Mutating a nanobody against a TetR family regulator

The target is a TetR family regulatory protein from Micrococcaceae.

Target sequence: MCYKLRVPKVVNAAARRADVADAVFRIIATDGLARVSLREVAAEADLVVGSVRHYFTDSAELLEHAFATANERLELRLSARLPAVQAAAERDDADGLREASLALLAEFLPLDGNSAAECSARTEFRLASRGNAGLQAEAERGYRAAAAVVGQLIQAFRPEGRLEDLVVEAERLMSLLDGLSLHALVHTRWLDAAMCRSVLLAHLASLESREI

Starting nanobody, numbered sequentially: EVQLLESGGGEVQPGGSLRLSCAASGFTFSRYSMSWYRQAPGKQREWVSTISSRGNTYYAESVKGRFTISRDNAKNTLYLQMSSLRAEDTAVYYCAAHFINYDGPDPYLSEIFYYWGQGTLVTVKP

In silico complex, binder last:
Amino acid sequence: MCYKLRVPKVVNAAARRADVADAVFRIIATDGLARVSLREVAAEADLVVGSVRHYFTDSAELLEHAFATANERLELRLSARLPAVQAAAERDDADGLREASLALLAEFLPLDGNSAAECSARTEFRLASRGNAGLQAEAERGYRAAAAVVGQLIQAFRPEGRLEDLVVEAERLMSLLDGLSLHALVHTRWLDAAMCRSVLLAHLASLESREI
Amino acid sequence: EVQLLESGGGEVQPGGSLRLSCAASGFTFSRYSMSWYRQAPGKQREWVSTISSRGNTYYAESVKGRFTISRDNAKNTLYLQMSSLRAEDTAVYYCAAHFINYDGPDPYLSEIFYYWGQGTLVTVKP
């Protein structure tokens, strides 16, 4: 007996808001953040403006939603990976820890078309938040969420490390991820997925060999 | 107390289908992301799928296109529709809820909590 999904085809508010966020990411990837408007997003999503305006009063609300969506998607991928990292560390499984950590860290990187658009949008939003109070709260929330995961990864490699040293190592790793992401977005002809993985492995090797 | 109770496991032939359910209680279900994990005999627990409070869905590459995650917030229930089942899908399947404590002064020292169900066994006959 084969069961089909019984959820109605009715698009709920969350699904429609996700479609709008995807359109924002595509506009940012091709034309930049300044081109985002309710009209441009409606056109990109193949919707009438009234459909977009049903969910979003203005461009500011739209941008805040898209930023939160970009961060949520990363956060969900990271949270899916973190238990494997923690379990490998608990077992003293060095090879498993390396493999799980590599899989987790790769989720930060723009290694396919969808993740590239999301990553590009998140980068532009983070920079824009310096001059936009409406984006600042989400920038801080999103950074803290990603930082929490990176901190847990560092603790997995250094279970008895001093907290002050762990914070520095976590910041070093977060900076590497930001730099790799930028390079992978801008220098696509040179920096590919294989090079990104090599850099991550080199970093993980440094964590395995250093005493804190 | 957070409680997660999986059901719907059983034996199935290759190519068959099953629908797993997870009844949740002890927290405001609609506000949190929910996940499925699985653990095959002799292997590590691995992530299968996640659905966010906003309805966004995410899948491990090994199940993409064959499994569908969904939620019913009115019933506090998480679902996993599994189709085209293979022998390598044989595992105990776990429902999970993920909570991050954002209240710490340092972002890298934030606490992360996972709550797990007891699991339901899915066996795909060879």

All structures and binding outcomes here are computed predictions, with no experiments behind them.

Q: If we mutate the binder's aspartate 106 to asparagine and serine 110 to glycine, should we expect it to improve?

A: Yes, a large improvement is expected, and this becomes the working design. In the binder's CDR3 loop, residue 106 still rests against target Val167, while Gly110 gives up contact with target Ala148 but keeps the backbone hydrogen bond to Gln152. Shedding a charge or freeing the backbone may help, though neither mutation is tested alone.

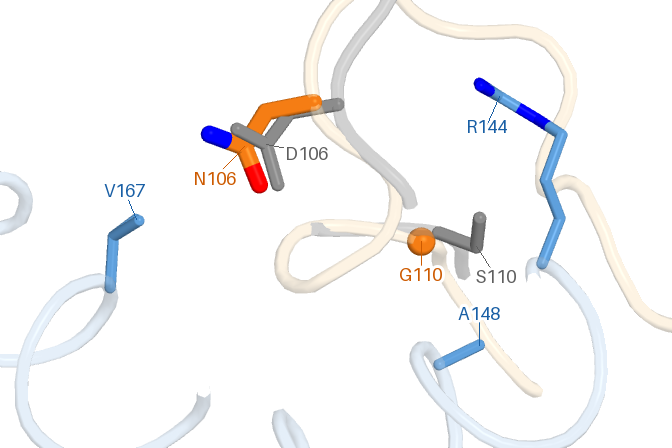
Serine 110 to glycine and aspartate 106 to asparagine, with old side chains gray, new ones orange, and target Arg144, Ala148 and Val167 blue. These views use one predicted model apiece and draw its polar contacts as dashes; the text goes by what most predictions agree on, which may be fewer bonds.

Q: Does mutating proline 105 to tryptophan and tyrosine 108 to glutamine improve binding, or is it a liability?

A: It's a large predicted liability, with no reliable bound structure. Binder Pro105 only grazes target Arg144, but Tyr108 hydrogen bonds to target Tyr143 and Glu171 and nestles against Ala147, Ala170 and Met174. Polar glutamine may suit that largely nonpolar patch poorly, or tryptophan may disturb the loop.

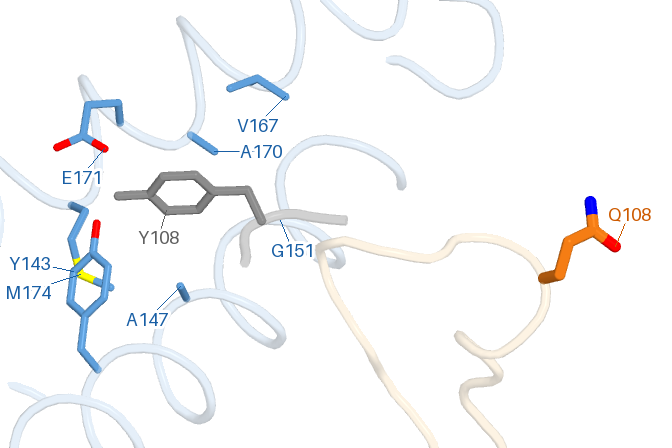
Tyrosine 108 to glutamine, overlaid on the earlier pose, with target Tyr143, Glu171 and Met174.

Q: Is the interaction likely to be reinforced by mutating serine 52 to asparagine and tyrosine 102 to aspartate?

A: No, it is predicted to be badly undermined, and the variant cannot be placed convincingly. In the working design, CDR2's Ser52 hydrogen bonds to target Glu72, while CDR3's Tyr102 lies along target Arg141, Arg144 and Ala145. Crowding at position 52 is one possible cause.

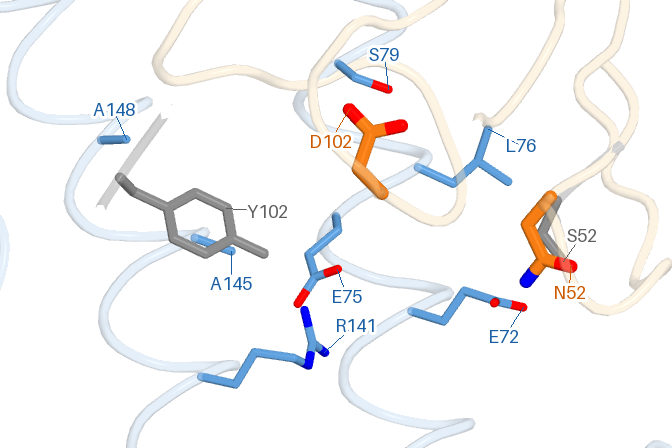
Tyrosine 102 to aspartate and serine 52 to asparagine, overlaid on the earlier pose, with target Glu72, Glu75 and Arg141.

Q: How is the favourability of binding affected by mutating tyrosine 102 to isoleucine and glycine 110 to serine?

A: It is predicted to go down. Binder Ile102 holds on to target Arg144 but loses Arg141 and Ala145, while Ser110 regains target Ala148. Farther away, the binder's framework Tyr37 loses its hydrogen bonds to the target backbone, so the cost may not be purely local.

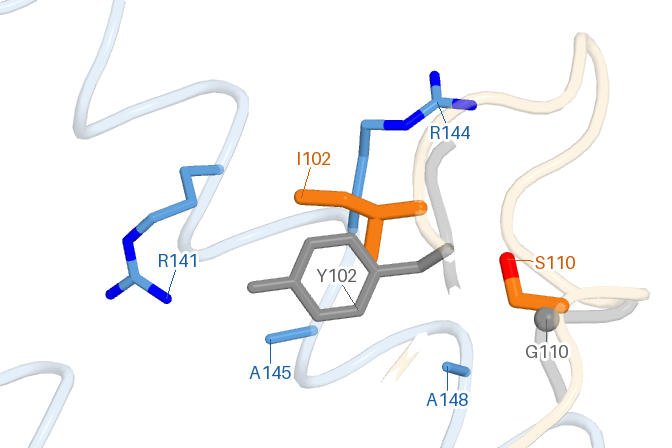
Tyrosine 102 to isoleucine and glycine 110 to serine, with target Arg141, Arg144, Ala145 and Ala148.

Q: If we mutate glycine 104 to alanine and isoleucine 112 to valine, should we expect the binder to improve?

A: Yes, improvement is expected, and both CDR3 mutations join the working design. Ala104 preserves the backbone hydrogen bond to target Arg144. The shorter Val112 still meets target Leu82, Ala148 and Gln152 but no longer Val149. These contacts don't explain the gain.

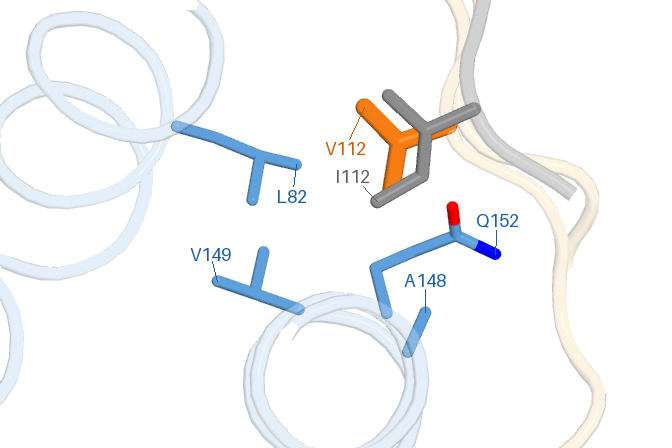
Isoleucine 112 to valine, with target Leu82, Ala148, Val149 and Gln152.

Q: Does mutating leucine 109 to tyrosine and valine 112 to leucine improve binding, or is it a liability?

A: It's a major predicted liability. The binder shifts on the target: residue 109 moves from target Val167 to Leu163, and Leu112 makes no lasting contact where valine met target Leu82, Ala148 and Gln152. One or both larger side chains may fit the original arrangement poorly.

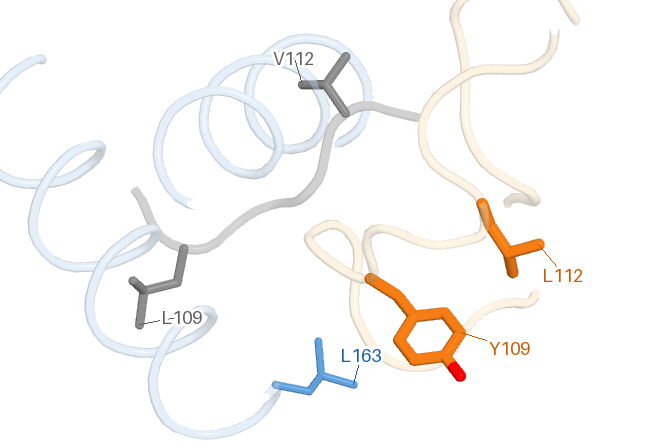
Valine 112 to leucine and leucine 109 to tyrosine, with target Leu163 and the old binder overlaid on the new pose.

Q: Is the interaction likely to be reinforced by mutating tyrosine 102 to leucine and tyrosine 108 to glutamate?

A: No, the modelled interaction is greatly weakened. Binder Leu102 loses the hydrogen bonds to target Glu75, Arg141 and Arg144. Binder Glu108 loses those to target Tyr143 and Glu171 and puts its negative charge beside Glu171's own. Repulsion plausibly contributes, as may lost packing against target Ala147 and Met174.

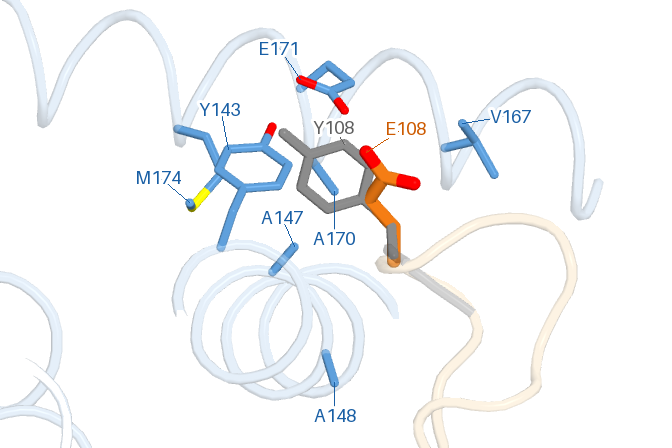
Tyrosine 108 to glutamate, with target Tyr143, Glu171 and Met174.

Q: How is the favourability of binding affected by mutating tyrosine 58 to valine?

A: It is predicted to go up, and the working design adopts Val58. This CDR2 position gives up a hydrogen bond to target Glu72, keeps Arg73 and Leu76, and adds Arg77. A less bulky side chain seems to sit better on this target helix.

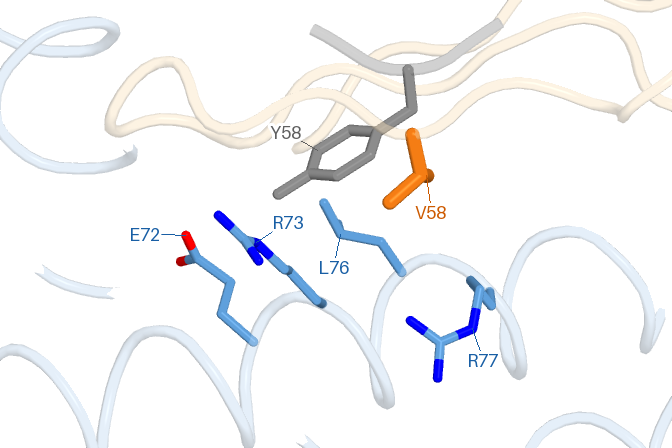
Tyrosine 58 to valine, with target Glu72, Arg73, Leu76 and Arg77.

Q: If we mutate asparagine 56 to glycine and leucine 109 to isoleucine, should we expect the binder to improve?

A: No, expect a decline. Without a side chain, CDR2's Gly56 loses asparagine's hydrogen bond to target Glu72 and only skims the surface. Binder Ile109 trades target Val167 for Leu163. Either change could be responsible.

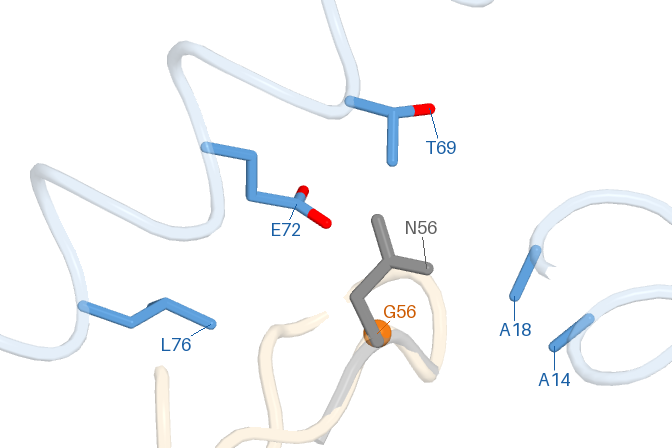
Asparagine 56 to glycine, with target Thr69, Glu72 and Leu76.

Q: Does mutating tyrosine 108 to leucine improve binding, or is it a liability?

A: Neither; it's predicted to be neutral, so Tyr108 stays. Leucine loses the hydrogen bonds to target Tyr143 and Glu171 and the contact with Met174, but still covers Ala147 and Ala170 and adds Val167. Hydrophobic packing apparently matters more here than tyrosine's hydroxyl.

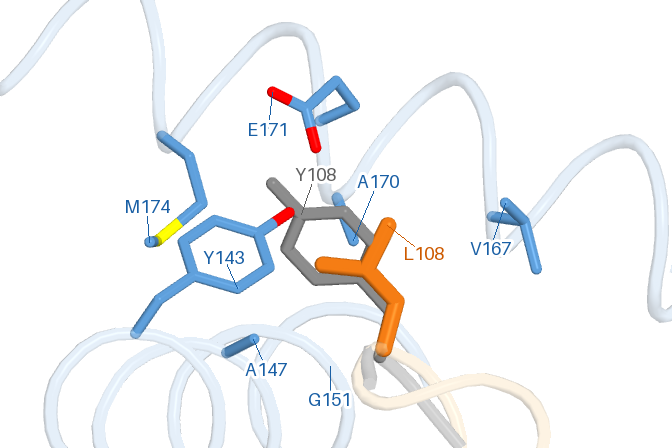
Tyrosine 108 to leucine, with target Tyr143, Ala147, Val167 and Glu171.

Q: Is the interaction likely to be reinforced by mutating tyrosine 102 to glutamate and glycine 110 to serine?

A: No, it is predicted to stay much as it is, and neither mutation is kept. Binder Glu102 finds no stable partner, despite the target arginines that tyrosine reached. Binder Ser110, Pro107 and Tyr108 pick up target Ala148, Ala147 and Gly151 respectively, which may compensate.

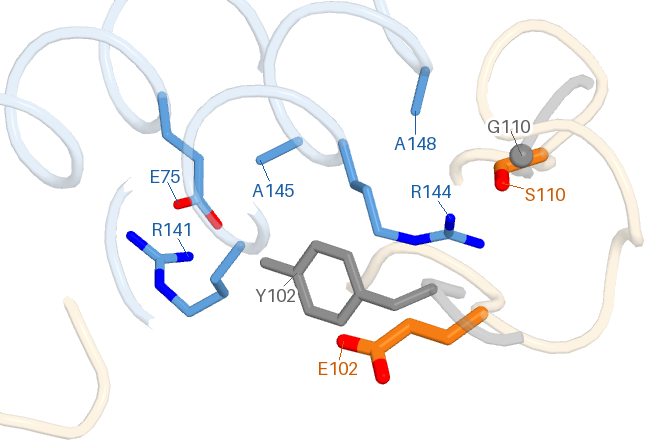
Tyrosine 102 to glutamate and glycine 110 to serine, with target Glu75, Arg141, Arg144 and Ala148.

Q: How is the favourability of binding affected by mutating threonine 50 to isoleucine and proline 107 to isoleucine?

A: It is essentially unaffected in the prediction, so the working design stands. In CDR2, Ile50 touches target Leu76 as threonine does. In CDR3, Ile107 adds packing against target Tyr143 and Ala147 but loses a backbone hydrogen bond with Ala148, perhaps an even trade.

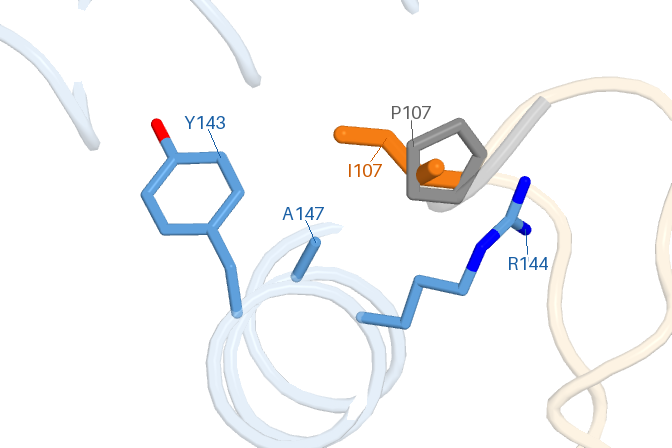
Proline 107 to isoleucine, with target Tyr143, Arg144 and Ala147.

Q: If we mutate threonine 50 to tryptophan and tyrosine 108 to valine, should we expect the binder to improve?

A: No, expect a steep decline. Binder Val108 touches target Val167 and Ala170 but loses Tyr143, Ala147, Glu171 and Met174. Binder Trp50 stays on target Leu76, which binder Ser52 no longer reaches. Valine may be too short, tryptophan too bulky, or both.

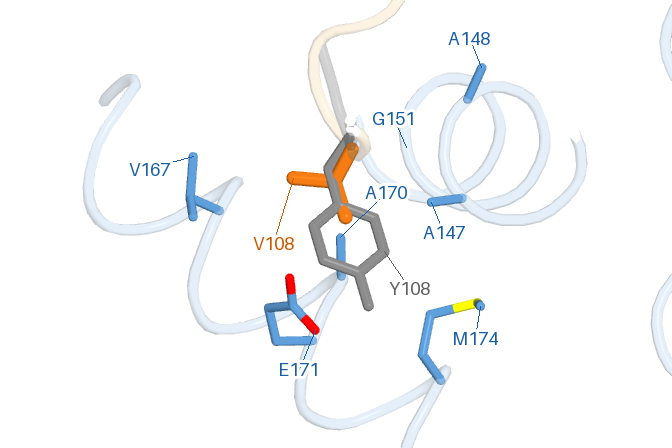
Tyrosine 108 to valine, with target Ala147, Val167, Ala170 and Met174.

Q: Does mutating serine 52 to alanine and isoleucine 100 to threonine improve binding, or is it a liability?

A: Neither; the variant is modelled as neutral and is set aside. Binder Ala52 stays against target Glu72 and Leu76 without serine's hydrogen bond, and CDR3's Thr100 lets go of target Glu75 and Ala145. Those lost interactions appear dispensable.

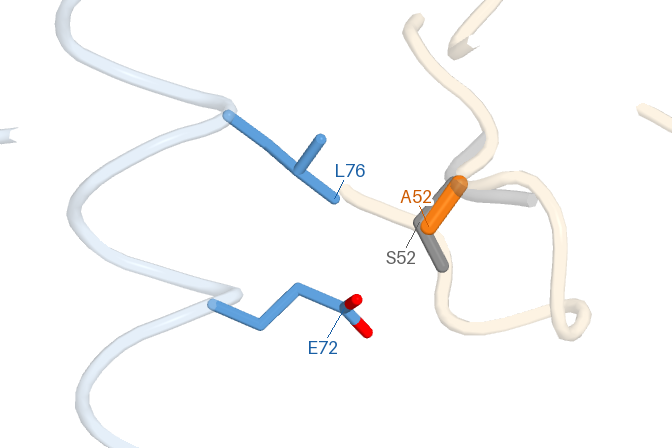
Serine 52 to alanine, with target Glu72 and Leu76.

Q: Is the interaction likely to be reinforced by mutating serine 52 to threonine and tyrosine 114 to glycine?

A: No, it is predicted to be severely undermined, leaving the binder's placement uncertain. Threonine's extra methyl may crowd target Glu72 and Leu76. Glycine removes a CDR3 side chain that covers target Leu82 and Pro83 and hydrogen bonds to Ser79's backbone, which could matter as much.

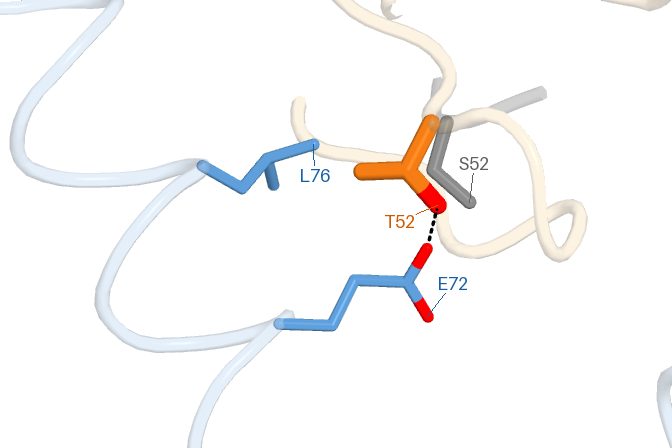
Serine 52 to threonine, with target Glu72 and Leu76.

Q: Does mutating serine 52 to arginine and leucine 109 to aspartate improve binding, or is it a liability?

A: It's a large predicted liability, and no dependable complex emerges. Arginine could in principle pair with target Glu72, but may not fit where serine sits. Aspartate brings a charge to where leucine meets the target's nonpolar Val167.

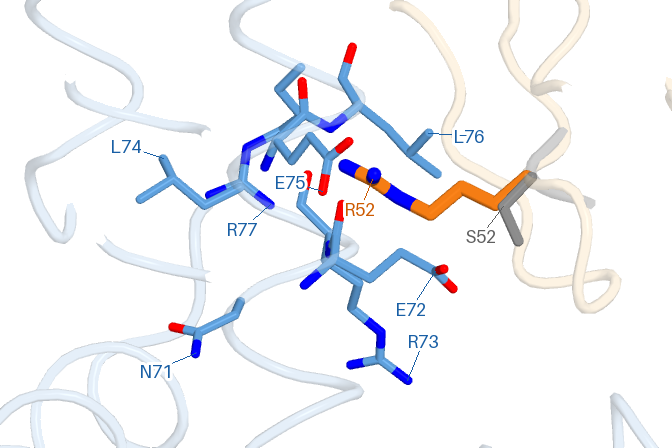
Serine 52 to arginine, overlaid on the earlier pose, with target Glu72, Glu75 and Leu76.

Q: If we mutate valine 58 to glutamine and tyrosine 102 to valine, should we expect the binder to improve?

A: No, expect no meaningful change, so the working design stays. Binder Gln58 keeps target Leu76, loses Arg77 and hydrogen bonds to Arg73's backbone. Binder Val102 lacks tyrosine's hydrogen bonds but lies against target Arg141, Arg144 and Ala145. Both positions seem to accept varied chemistry.

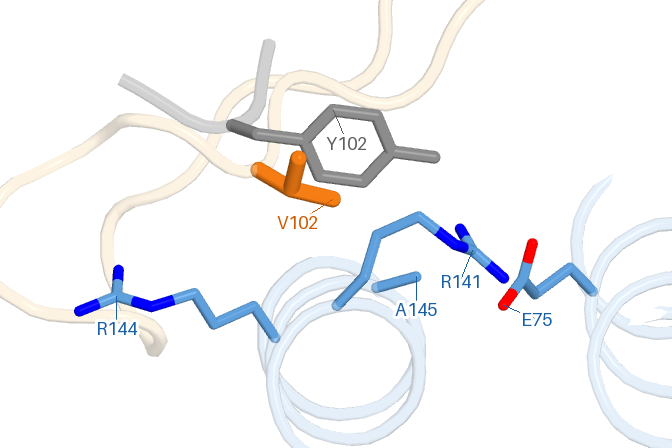
Tyrosine 102 to valine, with target Glu75, Arg141, Arg144 and Ala145.

The best design combines tyrosine 58 to valine, glycine 104 to alanine, aspartate 106 to asparagine, serine 110 to glycine and isoleucine 112 to valine. Its interface is modelled with confidence and predicted to be far better than the starting one.

Final sequence: EVQLLESGGGEVQPGGSLRLSCAASGFTFSRYSMSWYRQAPGKQREWVSTISSRGNTVYAESVKGRFTISRDNAKNTLYLQMSSLRAEDTAVYYCAAHFINYDAPNPYLGEVFYYWGQGTLVTVKP

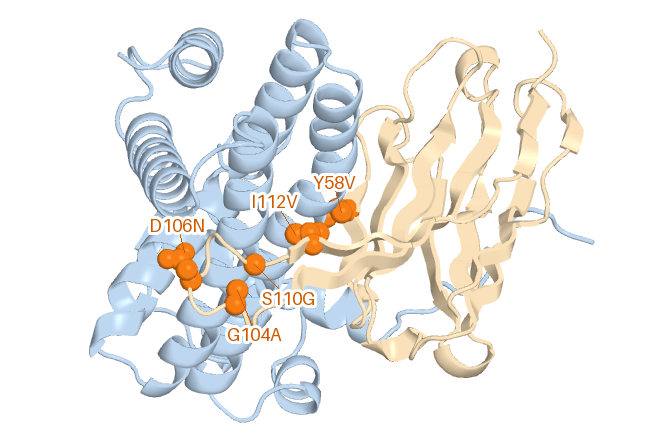
The final complex, with the target pale blue, the binder pale orange and mutated side chains as orange spheres.

The predictions favour a binder that fits closely along this target's helices. In CDR3, they favour a sizeable hydrophobic residue at 108, tyrosine or leucine, against target Ala147 and Ala170. They also favour Leu109 on target Val167, compact Val112 on target Leu82 and Tyr114 over target Pro83, alongside Ala104, Asn106 and Gly110, though none of these is tested alone. Position 102 looks well connected, yet can change without a net cost in some combinations.

In CDR2, facing target Glu72 and Leu76, the predictions favour a small serine or alanine at 52, something less bulky than tyrosine at 58, and possibly the hydrogen bond from Asn56. The binder's framework Tyr37, Gln44, Trp47 and Trp116 complete the interface, but their preferences are untested.

The predictions argue against larger residues at 52, glutamine, glutamate or valine at 108, charge at 109, and extra bulk at 109 and 112. Each of these warnings comes from paired mutations, so the partner mutation may account for some or all of the decline.